# Side-chain replacements in a minibinder against cytochrome b-c1 complex subunit 6

The target was cytochrome b-c1 complex subunit 6 from Onchocercidae.

Target sequence: MMGDNDEVETQPLTVDEEEVMDSLIKFREECIAHTGKWKKLLDECTERVNSKAKTKESCHYEMVDYIQALDHCAMPKAFAALK

Starting binder sequence: SDWLEEMRDELSPQMVLIAARLEFPTILEVSKETNVTDFSPETEELMDELGRVVDEISAMSQEERQEKAASMSPEEKDELIELMIELKKSIAAQ

In silico complex, binder last:
Amino acid sequence: MMGDNDEVETQPLTVDEEEVMDSLIKFREECIAHTGKWKKLLDECTERVNSKAKTKESCHYEMVDYIQALDHCAMPKAFAALK
Amino acid sequence: SDWLEEMRDELSPQMVLIAARLEFPTILEVSKETNVTDFSPETEELMDELGRVVDEISAMSQEERQEKAASMSPEEKDELIELMIELKKSIAAQ
């Protein structure tokens, strides 16, 4: 009924959300190989903080840095793959 | 620099709505996994604001999100991008 014609698939005015989410998962897996140094820094910070009885140190910066590195690699790839 | 800043002019409003629905839960998930959970009042306010936006969008159908994206002005798109960037900056500054 609606959207049942294959020729309509040439109307790329909208983004298929499920396709983007699937692509993001795939590209994040690939990008893990490129983000090892950020992950190592985050893990080292986490271990350091967890080993202390009292500390004001936190790993907020390392957490954000890791997330940004991962998605800086993955998000442009996921969106570019849609066209 | 933030990938959102680098791609700001290449992202459609629909893409920004999708990005918000992907990145905000990721921030929450990694926060729990790494036990990075003490947020300043300023950061909590940004998390609450972005969380309300993401909850609203997630409650929509895909058709409703497409209609919202079509009605978004460039200023509305930029405001959402800035909210996402500011949240990450606020967390990182702690």

All structures and binding changes described here were predicted by computation, not observed in experiments.

## Mutant 1: R to E at position 21, F to M at position 39

In the starting binder, the first baseline, R21 formed a salt bridge with target E17, and F39 lay against target H60. Replacing both gave a predicted loss, and they were dropped. E21 put a negative charge beside E17, while M39 found no steady partner. Either change could have been responsible.

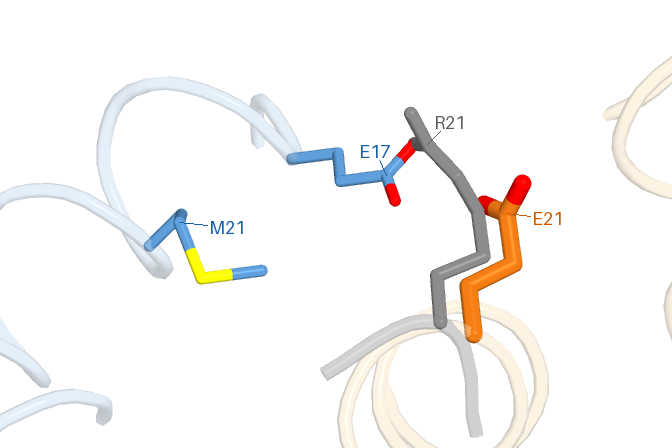
R to E at binder position 21 near target E17 and M21, with the old side chain gray, the new one orange and target residues blue. The close-ups each come from a single predicted structure, whose polar contacts are dashed; the description keeps to bonds found in a majority of the models.

## Mutant 2: A to W at position 19, V to H at position 30

Binder A19 grazed target F79, and V30 rested on target M63 and I67. The pair was predicted to be neutral and was not kept. W19 reached target L24, D71 and M75, and H30 added target Y66, but contacts lost elsewhere may have offset these.

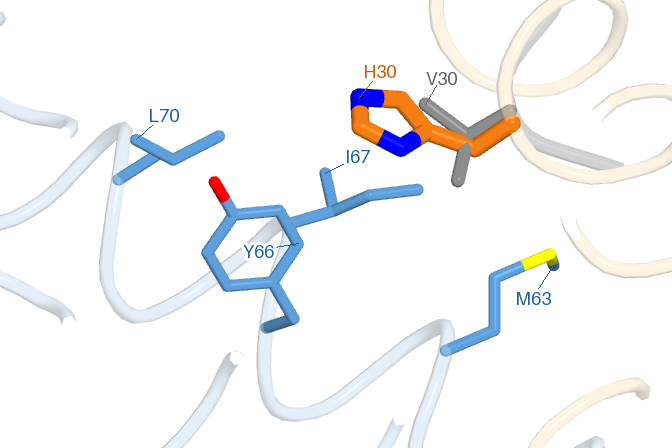
V to H at position 30, with target M63, Y66, I67 and L70.

## Mutant 3: Q to E at position 62, I to R at position 91

Binder Q62 touched target E17, while I91 sat against target H60, M63 and V64. This mutant brought a predicted gain and became the baseline. The binder shifted: E62 now met target T14, and R91 retained H60 and V64. Binder Q14 also gained a hydrogen bond to target D16, and binder M15 reached target L82. The new placement may explain the gain, though this comparison could not separate the replacements.

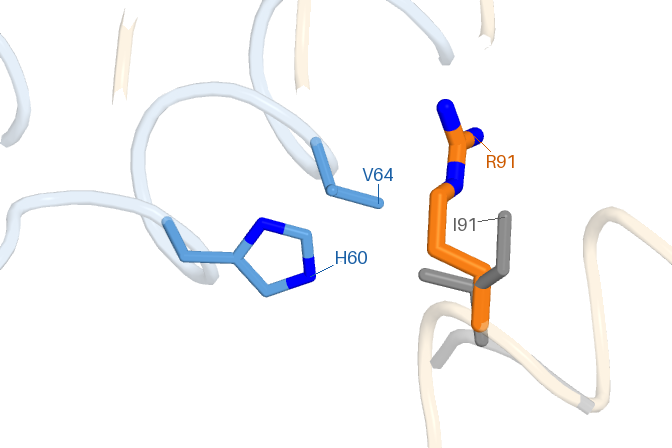
I to R at position 91, with target H60 and V64 and the old binder overlaid on the new pose.

## Mutant 4: Q to I at position 94

The binder's terminal Q94 made a backbone hydrogen bond with target Y61. Isoleucine here was predicted to be deleterious and was discarded. I94 only brushed Y61, suggesting that a branched, nonpolar side chain supported this polar attachment poorly.

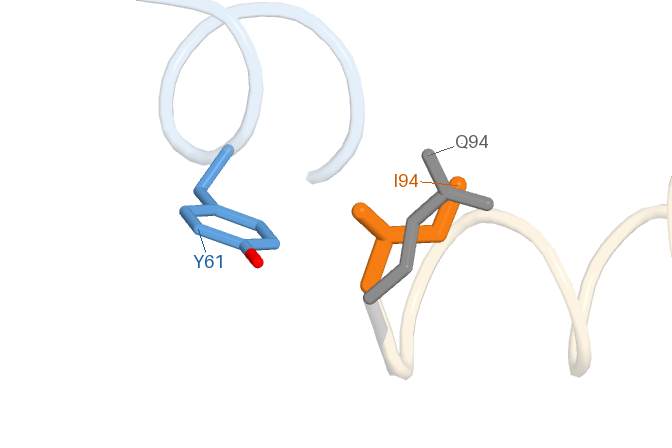
Q to I at position 94, beside target Y61.

## Mutant 5: V to Y at position 36, R to H at position 65

Binder V36 leaned on target H60, while R65 touched target T14 and formed a salt bridge with E17. Predicted binding stayed about the same, as did the baseline. Y36 had no stable contact, but H65 kept T14 and hydrogen-bonded to E17, perhaps standing in for the salt bridge.

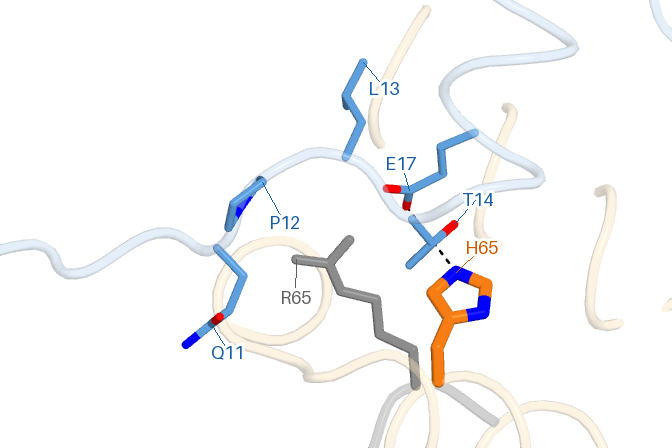
R to H at position 65, with target Q11 to T14 and E17.

## Mutant 6: E to K at position 23

Binder E23 made only glancing contact with target M75. Reversing its charge caused a large predicted loss, so glutamate stayed. K23 formed a salt bridge with target D71, which would ordinarily look favorable, and the contacts did not explain the result. An attractive charge pair was no guarantee of a better design.

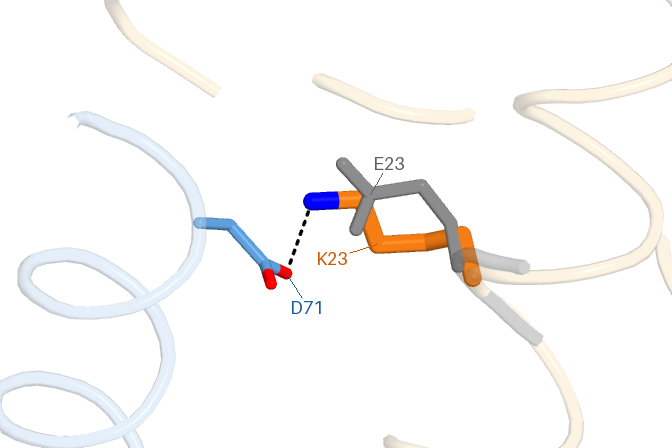
E to K at position 23, with target D71 and the old binder overlaid on the new pose.

## Mutant 7: T to N at position 34

Binder T34 nestled against target C59, H60 and M63 and hydrogen-bonded to H60. The replacement was predicted to be strongly deleterious and was rejected. N34 bonded to target T46 instead, and the hydrogen bonds from binder T26 to target R28 and binder Q94 to target Y61 disappeared. The longer polar side chain may have drawn the binder out of position.

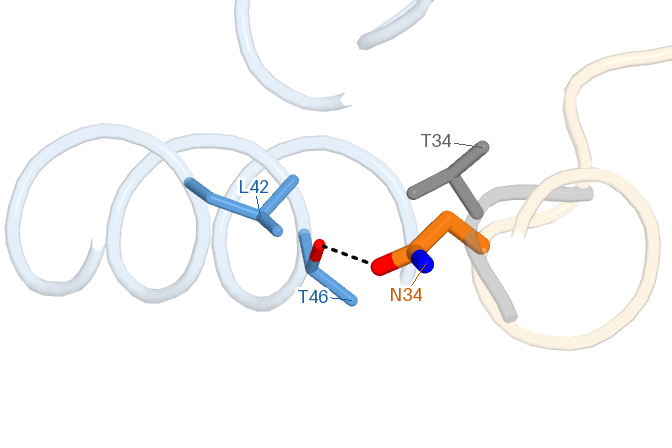
T to N at position 34, with target L42 and T46 and the old binder overlaid on the new pose.

## Mutant 8: A to E at position 19

In this baseline, binder A19 sat against target F79. Glutamate produced a large predicted loss and was not adopted. The binder could no longer be placed with confidence, so its contacts were unreliable. Since tryptophan had been tolerated here in mutant 2, a charge facing a largely nonpolar surface was a likelier problem than size.

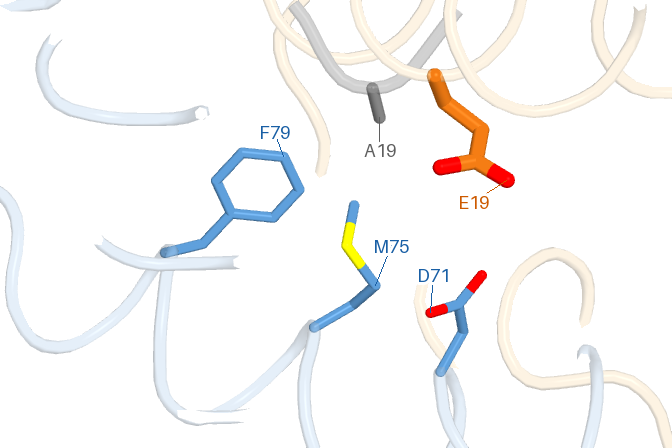
A to E at position 19, with target D71, M75 and F79.

## Mutant 9: L to I at position 22

Binder L22 contacted target V20, M21 and F79. Its isomer was predicted to be beneficial, and this mutant became the baseline. I22 kept M21 and F79, gave up V20, and reached target L24 and M75. Isoleucine is similarly hydrophobic but branches closer to the backbone, a shape that probably fitted this nonpolar patch better.

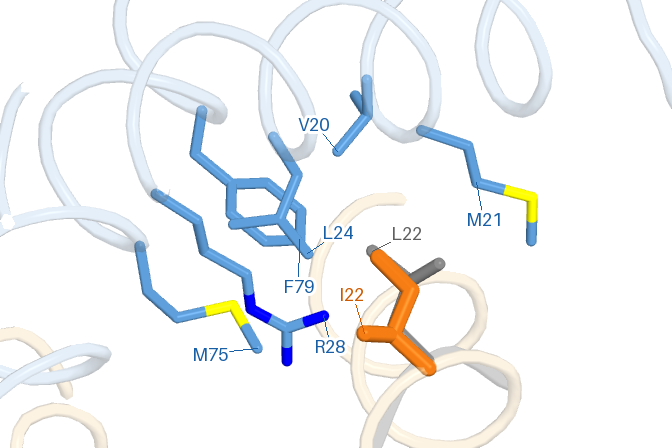
L to I at position 22, with target V20, M21, L24, R28, M75 and F79.

## Mutant 10: T to A at position 34

Binder T34 still lay against target C59, H60 and M63. Trimming it was predicted to be neutral, and threonine was retained. A34 touched only H60. The threonine hydroxyl thus seemed dispensable, and the trouble with asparagine had probably come from what it added.

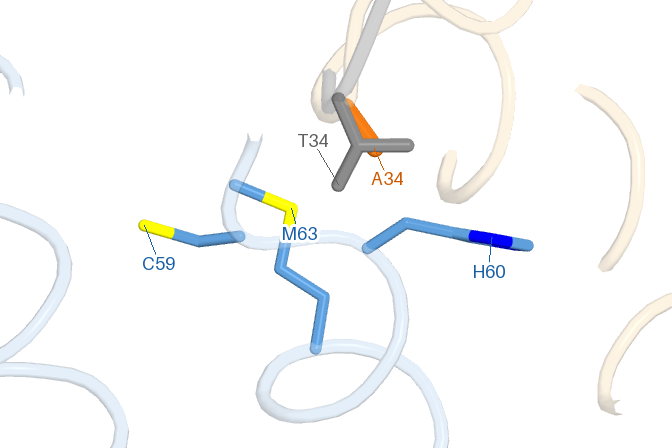
T to A at position 34, with target C59, H60 and M63.

## Mutant 11: V to F at position 30, D to N at position 38

Binder V30 rested on target M63 and I67, whereas D38 had no lasting target contact. Together the replacements gave a predicted loss and were set aside. F30 touched the same residues as valine, and N38 remained unengaged. Binder I22 lost target L24 and binder R91 lost target V64, hinting at a poorer overall fit.

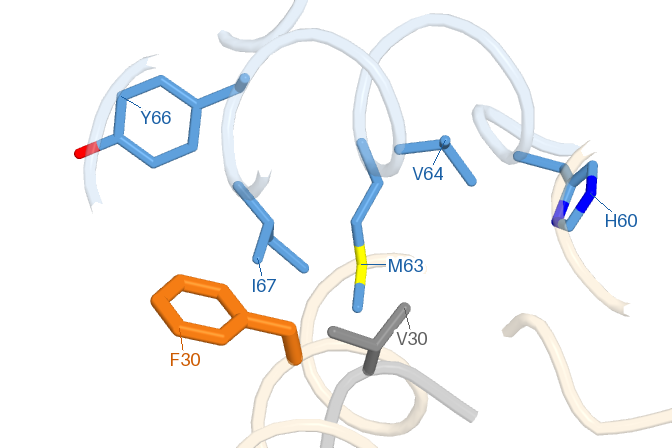
V to F at position 30, with target H60, M63, V64, Y66 and I67.

## Mutant 12: R to Y at position 91

Binder R91 lay along target H60 and V64, with a backbone hydrogen bond to H60. Tyrosine left predicted binding essentially unchanged, so arginine stayed. Y91 preserved these interactions, suggesting that the position did not require a positive charge.

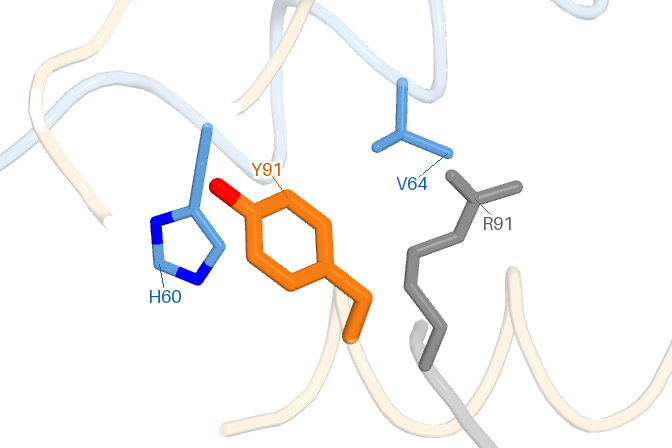
R to Y at position 91, with target H60 and V64.

## Mutant 13: V to F at position 30

Binder V30, against target M63 and I67, was now replaced alone. Phenylalanine was predicted to be deleterious and was not kept. F30 found no new partners, so its bulk may have been awkward to accommodate. This could account for mutant 11 without any effect from position 38. It did not rule out all rings, since the smaller histidine had been tolerated in mutant 2.

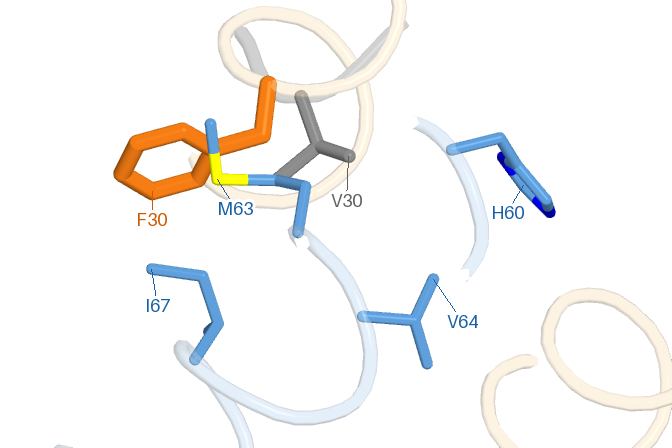
V to F at position 30, with target H60, M63, V64 and I67.

## Mutant 14: M to E at position 15

Binder M15 touched target F79, L82 and K83. The replacement was predicted to be neutral, and the baseline held. E15 kept F79 and lost L82 but formed a salt bridge with K83, plausibly trading nonpolar contact for a charge pair of similar value.

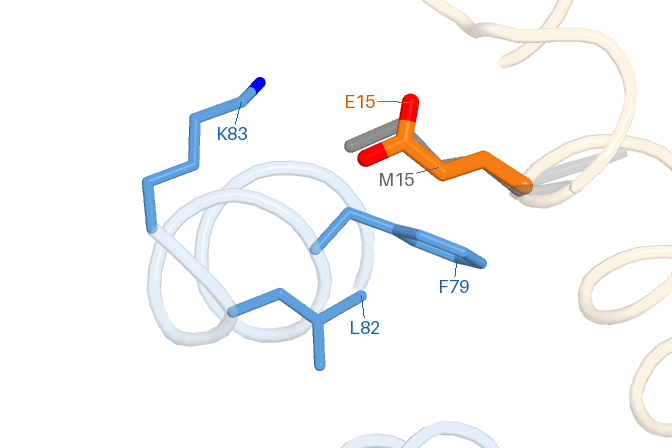
M to E at position 15, with target F79, L82 and K83.

## Mutant 15: R to I at position 91

This replacement restored the starting residue in place of binder R91, which contacted target H60 and V64. A predicted loss followed, and arginine remained. I91 added target M63 but lacked the backbone hydrogen bond to H60. The binder shifted, separating its Q14 from target D16 and its M15 from target L82. Both contacts had appeared in mutant 3, suggesting that position 91 influenced the placement of the whole binder.

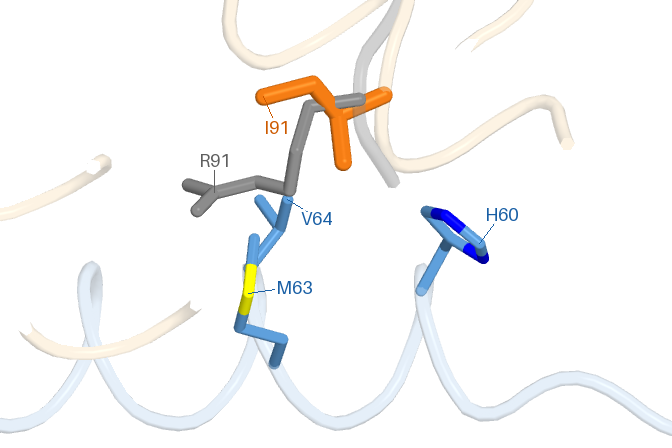
R to I at position 91, with target H60, M63 and V64 and the old binder overlaid on the new pose.

## Mutant 16: V to Y at position 36, A to R at position 59

Binder V36 touched target H60, and A59 skimmed target E9 and Q11. This pair was predicted to be neutral and was not carried forward. Y36 kept H60 and hydrogen-bonded to target Y61, while R59 stayed at the fringe. Binder R91 lost its hydrogen bond to H60, possibly cancelling any benefit.

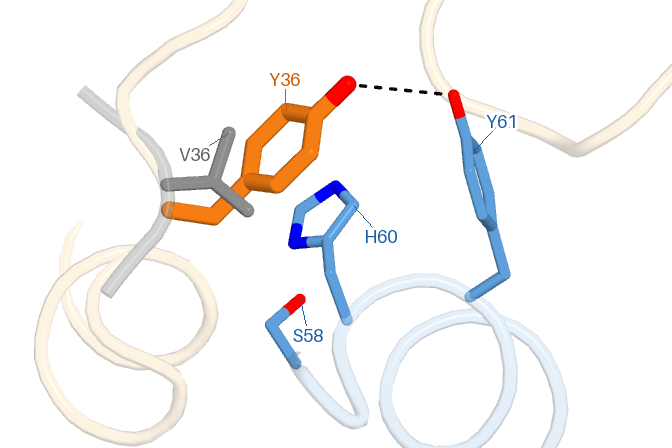
V to Y at position 36, with target S58, H60 and Y61.

## Mutant 17: M to E at position 15, R to I at position 91

Binder M15 contacted target F79, L82 and K83, and R91 contacted target H60 and V64. The combination was predicted to be deleterious, leaving the baseline in place. E15 again paired with K83, but I91 lacked the hydrogen bond to H60 and the binder shifted. Given mutants 14 and 15, isoleucine was the likelier cause.

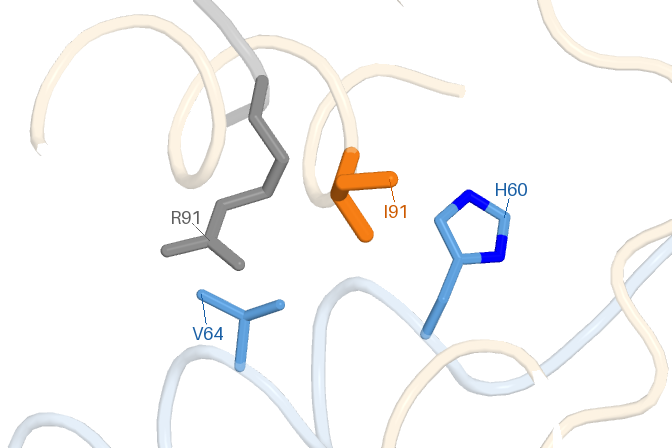
R to I at position 91, with target H60 and V64.

## The resulting design and the target's preferences

The best design was mutant 9, carrying L to I at position 22, Q to E at position 62 and I to R at position 91. It showed a predicted gain over the start and a confidently modelled interface.

Final binder sequence: SDWLEEMRDELSPQMVLIAARIEFPTILEVSKETNVTDFSPETEELMDELGRVVDEISAMSEEERQEKAASMSPEEKDELIELMIELKKSRAAQ

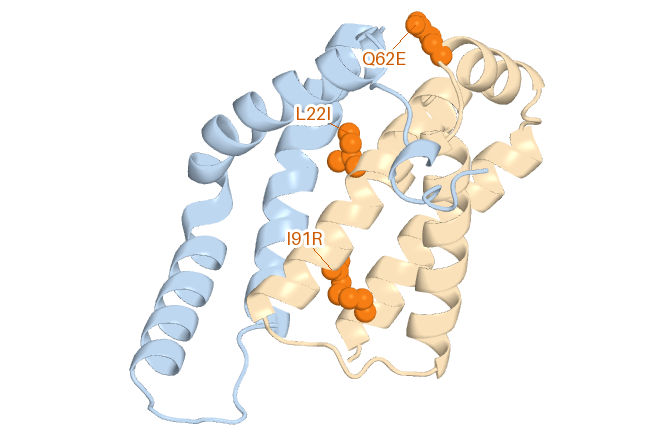
The final complex, with the target pale blue, the binder pale orange and the side chains that differ from the start as orange spheres.

The predictions favored nonpolar side chains on the target surface formed by M21, L24, M75 and F79. Binder W3, I18, A19 and I22 covered this region, with isoleucine preferred to leucine at position 22. Nearby, position 15 accepted either methionine or a glutamate paired with target K83.

Around target H60, M63, V64 and I67, the predictions favored compact binder residues at positions 30 and 34: valine at the first, and threonine or alanine at the second. Position 91 did best with arginine or tyrosine, both compatible with the backbone hydrogen bond to H60, and position 94 with glutamine. Binder Q14, R21 and R65 supplied polar partners for the acidic target D16 and E17, though their individual contributions were not isolated.

The predictions argued most strongly against glutamate at binder position 19, lysine at 23 and asparagine at 34, and also against phenylalanine at 30 and isoleucine at 91 or 94.